Target, the OCT domain of the GTPase Obg from Alkaliphilus oremlandii: KYEETEDKYHFTVTRENDVYIVEGRFIERLINSTNFDDIDSLSYFQKVLRNRGVIDRLKEAGISEGDLVKMYSVEFEYFN

Starting binder, a nanobody (VHH): DVQLVESGGGLVQAGGSLRLSCAASGFTVRNADMYWGRQAPGKGREWVSGISGGSGDTAYASSVKGRFTISRDNAKNTLYLQMNNLKPEDTALYYCAKVEILRIDDVVFVIPLYWGQGTQVTVSS

The site on the target combines helix residues (L42, F45, Q46, L49, R50, I55, K59), a strand including V74 to F79, and loop residues F36 and D37. The nanobody engages it mainly through CDR3, where every substitution below lies. Numbering is sequential along each chain and follows no antibody scheme, so positions 98 to 114 always belong to the binder.

All structures and outcomes are computed, and none has been confirmed by experiment. Each round modifies the template, the best design so far, and is compared with it.

Problem: Round 1 introduces I104M. How does the variant fare?

Solution: It is predicted to weaken binding and is set aside. Binder I104 nestles among the target's Q46, L49, R50 and I55, whereas the methionine variant cannot be placed reliably. A branched side chain may suit this helical surface better than a long, flexible one.

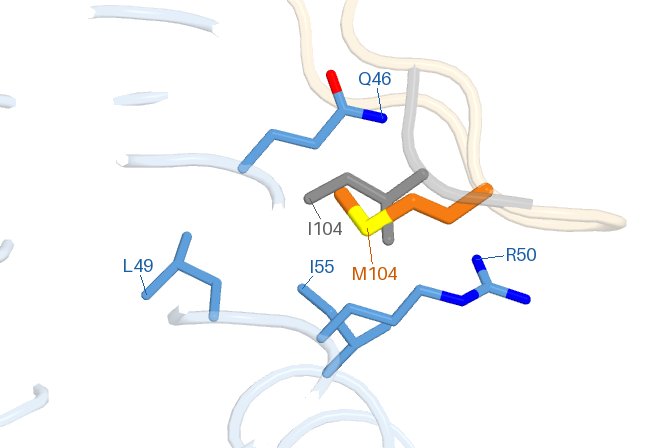
I104M beside target Q46, L49, R50 and I55, with the old side chain gray, the new one orange and target residues blue. Only one of the repeated predictions is pictured each time, with dashes for its possible hydrogen bonds; a bond that most other predictions lack is treated as absent in the text.

Problem: What does D106Y do in round 2?

Solution: Predicted affinity is lower, so D106 stays. The aspartate forms a salt bridge with target K59, which neutral tyrosine cannot reproduce. That loss is a plausible cause, although the variant's own contacts are uncertain.

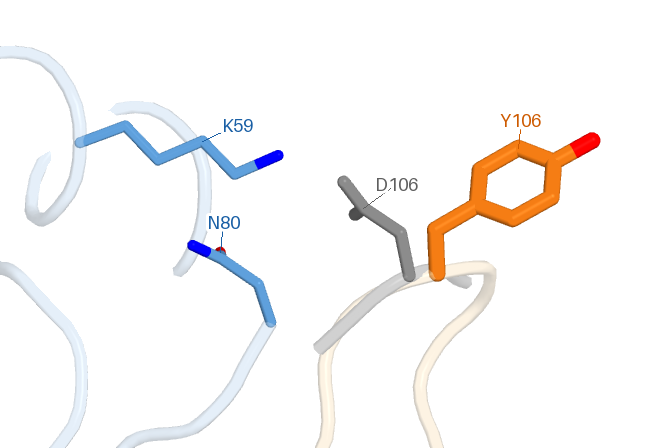
D106Y with target K59 and N80.

Problem: Round 3 adds a hydroxyl through F109Y. What follows?

Solution: The calculation disfavors it, and the template stands. F109 lies against target I55, F76 and Y78, while no dependable arrangement emerges for Y109. This hydrophobic patch probably accommodates extra bulk and polarity poorly.

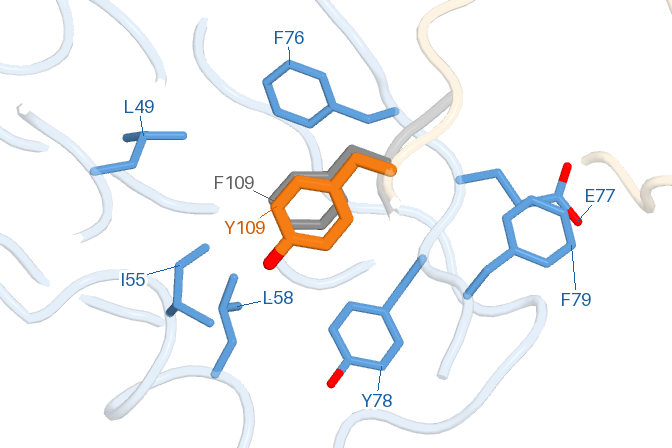
F109Y among target residues including I55, F76 and Y78.

Problem: How does R103T compare with the template in round 4?

Solution: It underperforms in silico and is dropped. R103 has a backbone hydrogen bond to target Q46, and the threonine variant's placement is unresolved. Threonine could in principle keep such a bond, so the contacts do not explain the result.

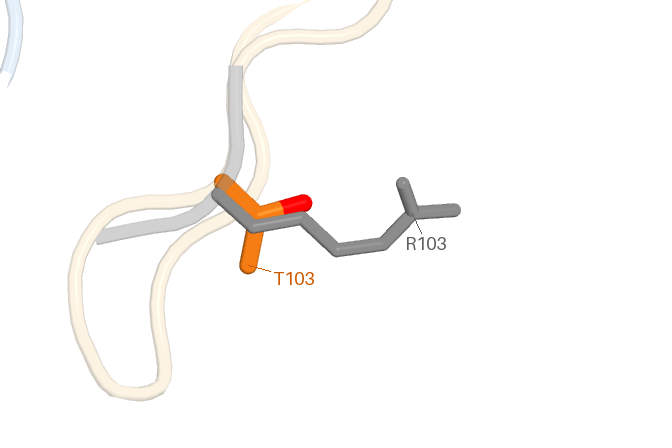
R103T, with no target residue near enough to be drawn.

Problem: Round 5 combines K98N, D105G and L113I. What is their joint effect?

Solution: Predicted binding is reduced, and none is kept. In the template, D105 forms a salt bridge with target R50, K98 grazes D37, and L113 skims F36 and D37. The variant yields no trustworthy complex. Removing charges or loosening the loop with glycine could matter, but no single substitution can be blamed.

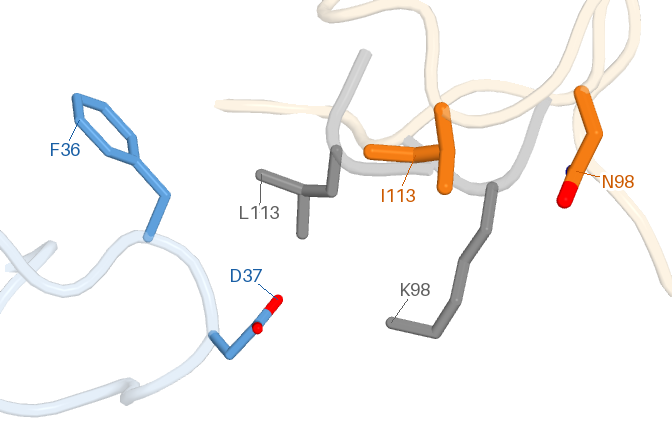
L113I and K98N with target F36 and D37.

Problem: What comes of E100W, I104M and Y114N together in round 6?

Solution: The set is disfavored by the calculation and discarded. Beforehand, E100 sits at the fringe of target F36 and L42, Y114 just reaches D37, and I104 rests on the helical surface. The new contacts cannot be assigned. I104M is unfavorable alone and may contribute, while the other effects remain unseparated.

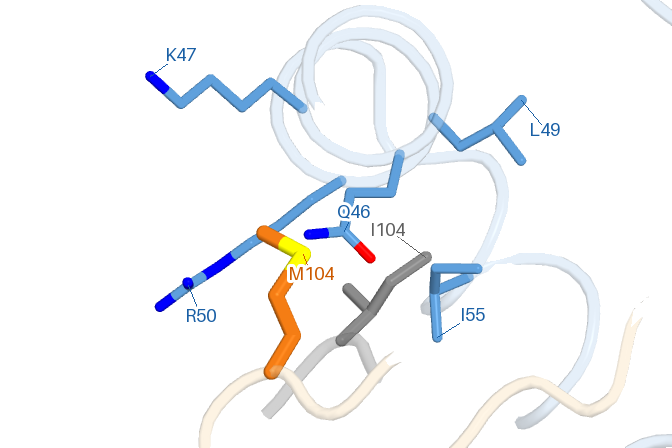
I104M with target Q46, K47, L49, R50 and I55.

Problem: Round 7 tries Y114H. Where does it rank?

Solution: Predicted binding is essentially unchanged, and the template keeps Y114. Tyrosine only brushes target D37, and histidine makes no lasting contact, so there seems little to lose at this stage.

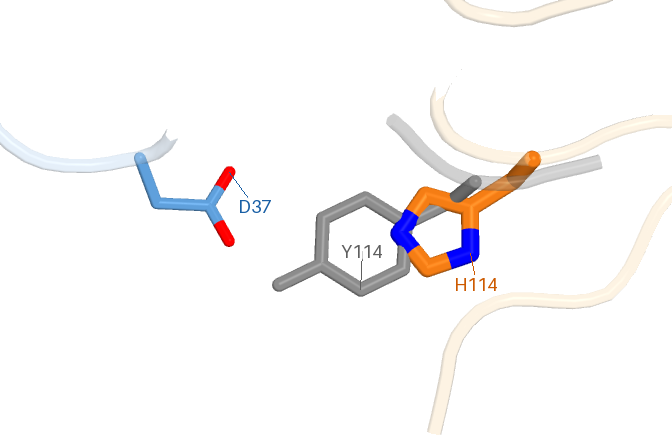
Y114H next to target D37.

Problem: Round 8 enlarges a side chain with V110I. What is the result?

Solution: The variant performs about equally in silico, so V110 remains. Both residues make a backbone-to-backbone hydrogen bond with target E77 and lean on F79. The extra carbon apparently adds nothing to this strand pairing.

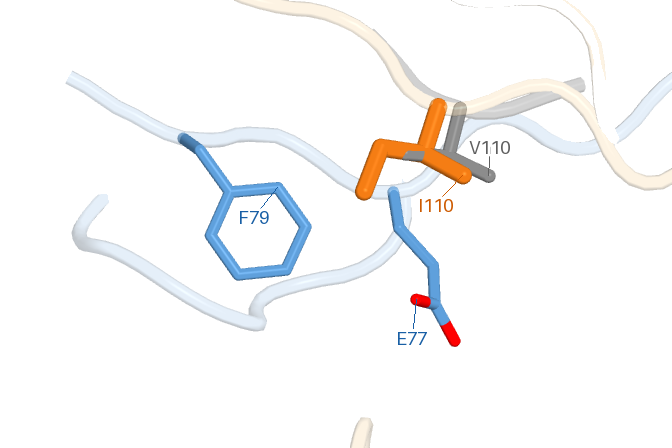
V110I alongside target E77 and F79.

Problem: How does F109L fare in round 9?

Solution: It is predicted to strengthen binding and enters the template. Leucine retains target F76 and Y78 while giving up I55. With no contact gained, the likely explanation is fit: a smaller, pliable hydrophobic group may settle here more easily than a rigid ring.

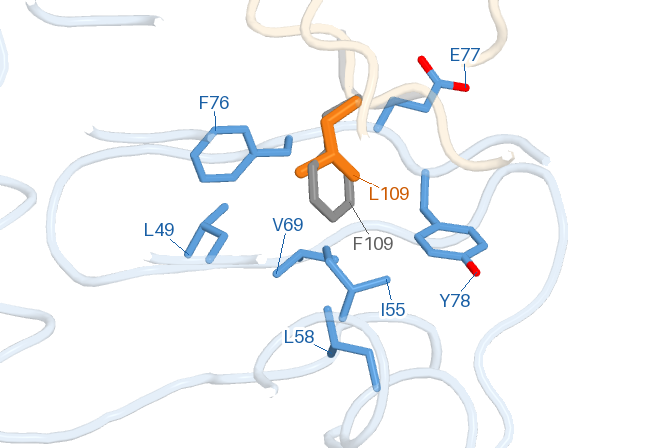
F109L amid target residues including L49, I55, F76 and Y78.

Problem: Round 10 changes the same position with L109R. What happens?

Solution: Predicted affinity is far lower, and L109 is retained. Leucine's packing against target F76 and Y78 gives way to a complex too uncertain to interpret. Burying a charge among these aromatic rings is probably costly.

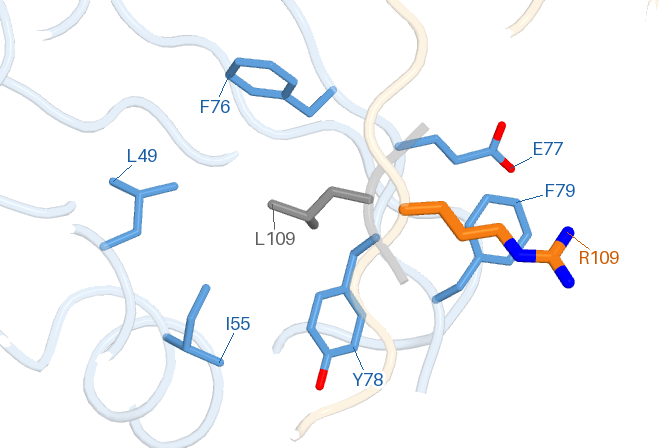
L109R with target residues including I55, F76 and Y78.

Problem: What is the effect of E100A in round 11?

Solution: The calculation favors it, and it is carried forward. In the template, E100 touches target L42 but holds its negative charge near D37. Alanine rests on F36 instead, while binder I111 gains target V74 and L113 gains D37. Relieving the repulsion plausibly lets this part of the loop settle closer.

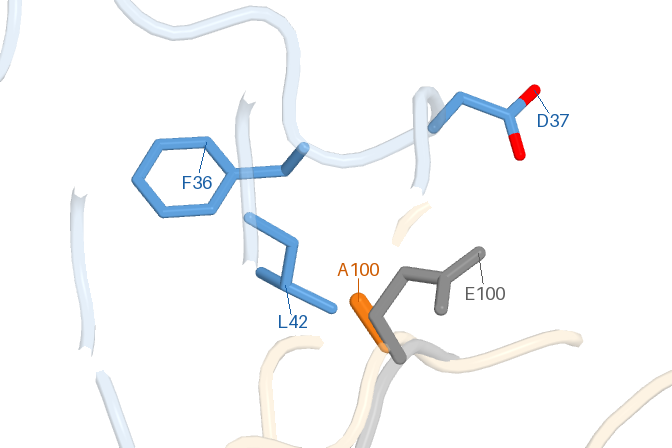
E100A near target F36, D37 and L42.

Problem: Round 12 exchanges isomers with I111L. How does it compare?

Solution: It outperforms the template in silico and replaces it. Either side chain meets target F36, V74 and F76, so the contacts alone offer no explanation. Branching farther from the backbone may match this hydrophobic surface better.

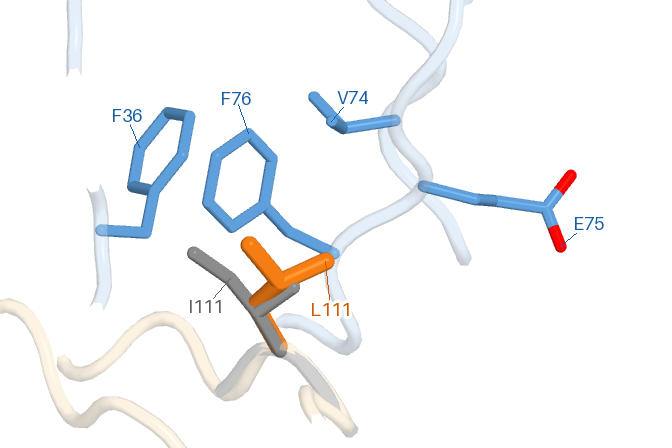
I111L with target F36, V74, E75 and F76.

Problem: What does V110P bring in round 13?

Solution: Predicted binding is sharply reduced, so valine stays. V110 pairs with the backbone of target E77 and touches F79, but the proline variant has no reliable placement. Proline lacks an amide hydrogen and constrains the chain, probably disrupting the pairing that valine and isoleucine both support.

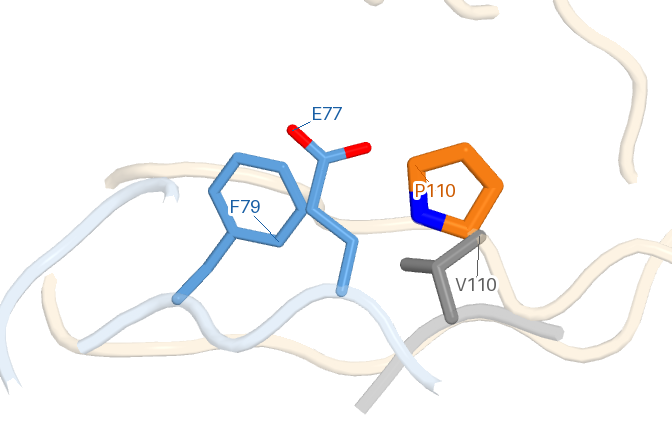
V110P laid onto the earlier design's pose, with target E77 and F79.

Problem: Round 14 joins I101V, L102V and V108L. How does the combination do?

Solution: Predicted affinity is higher, and all three enter the template. Position 101 remains marginal to target L42 and Q46. V102 keeps F45 and Q46 but relinquishes L42 and F76, and position 108 preserves its backbone pairing with F79.

Elsewhere, A100 picks up target F36, L109 reaches I55, and R103 adds a backbone hydrogen bond to R50. Meanwhile I104 leaves Q46, and the salt bridge from D105 to R50 disappears. The loop appears to reseat itself, though no individual substitution can take the credit.

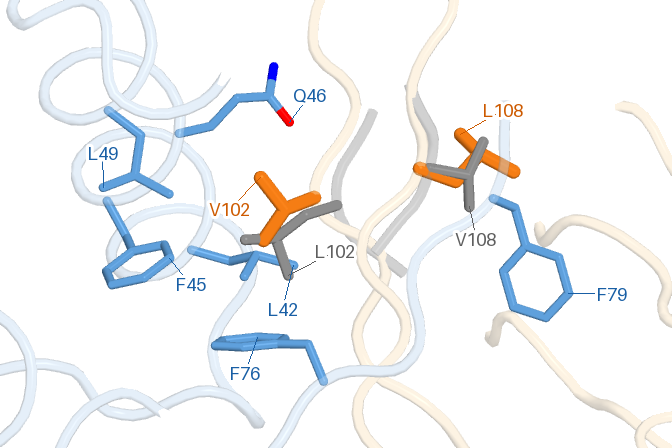
L102V and V108L with target residues including L42, F45, Q46 and F79.

Problem: Round 15 installs L113W. What is the outcome?

Solution: It is strongly disfavored by the calculation and is not adopted. Leucine contacts target F36 and D37, whereas tryptophan keeps only F36. A100 also loses L42, although D105 recovers its salt bridge with R50. The bulky indole may displace the neighboring part of the binder.

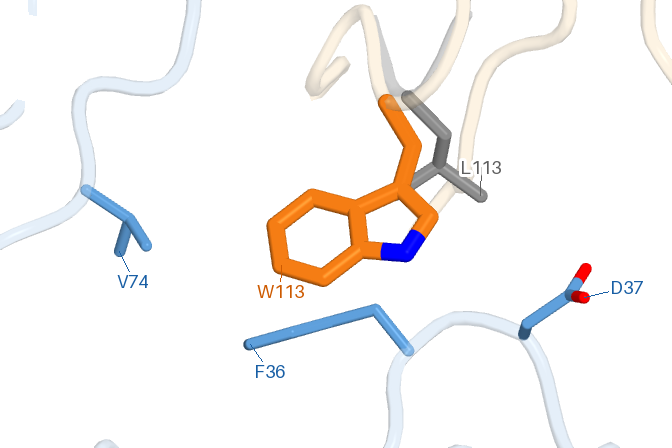
L113W beside target F36, D37 and V74.

Problem: How does V107L perform in round 16?

Solution: Predicted binding is reduced, leaving V107 in place. Leucine keeps valine's contacts with target I55 and Y78 and also reaches K59. However, D106 loses its salt bridge to K59, R103 its backbone bond to R50, and L109 its contact with I55. The longer side chain seems to gain packing at its neighbors' expense.

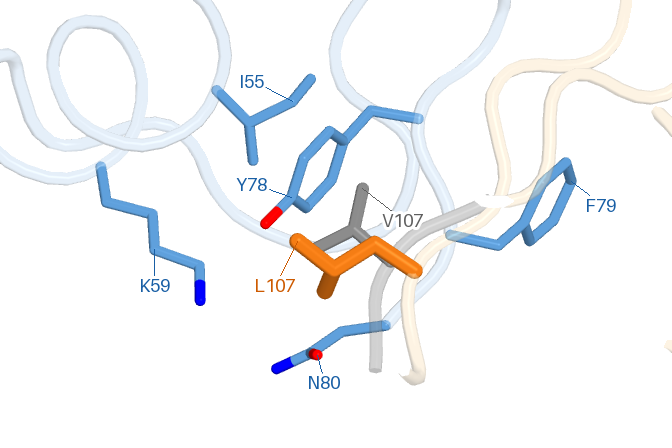
V107L with target residues including I55, K59 and Y78.

Problem: Round 17 makes the substitution L109V. What results?

Solution: It underperforms in silico by a wide margin, and leucine is kept. Valine still meets target F76 and Y78 but no longer I55. R103 loses its backbone bond to R50, while V102 gains L42. Valine is probably too short for a space that leucine fills and aromatic rings may crowd.

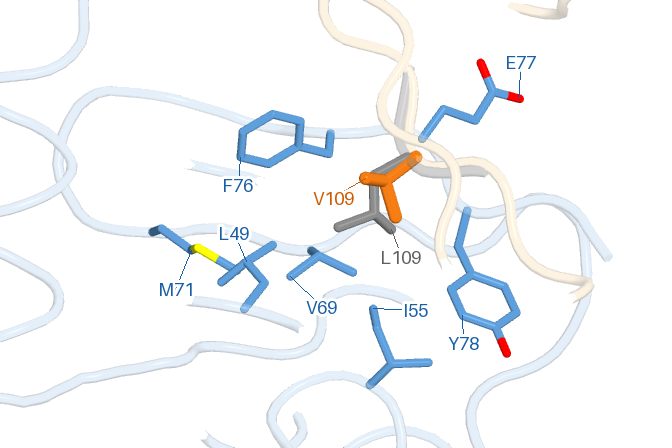
L109V among target residues including I55, F76 and Y78.

The best design overall is the template from round 14, which carries E100A, I101V, L102V, V108L, F109L and I111L. Its predicted binding is greatly improved over the start, and its interface is modelled with confidence.

Final sequence: DVQLVESGGGLVQAGGSLRLSCAASGFTVRNADMYWGRQAPGKGREWVSGISGGSGDTAYASSVKGRFTISRDNAKNTLYLQMNNLKPEDTALYYCAKVAVVRIDDVLLVLPLYWGQGTQVTVSS

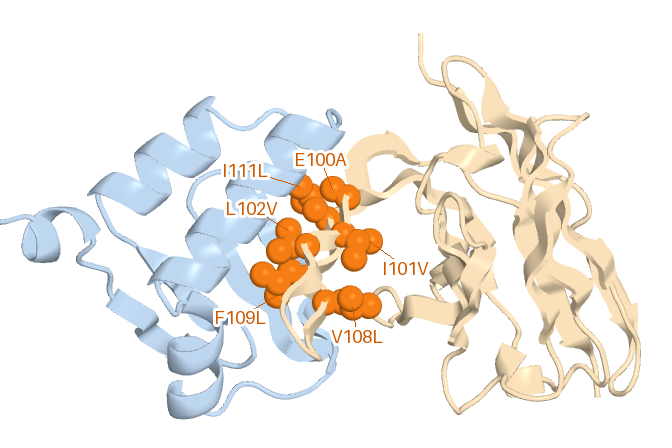
The final complex, with the target pale blue, the binder pale orange and side chains that differ from the start as orange spheres.

For this target, the predictions favor a CDR3 that pairs with the exposed strand and covers the adjoining hydrophobic surface. Binder positions 108 and 110 supply backbone hydrogen bonds to target F79 and E77, with valine or isoleucine serving at 110, and the binder's framework W47 also rests on F79. Leucine is the preferred side chain among those tried at 109, against I55, F76 and Y78, and at 111, against F36, V74 and F76. The aliphatic A100, V102, I104, V107 and L113 complete the packing.

Around this core, the favored design pairs binder D106 with target K59 and binder K98 with D37. Y114 also hydrogen-bonds to D37, and R103 makes backbone hydrogen bonds to Q46 and R50. The predictions argue most strongly against arginine or valine at 109, proline at 110 and tryptophan at 113. They also discourage a negative charge at 100, threonine at 103, methionine at 104, leucine at 107 and tyrosine at 106 or 109.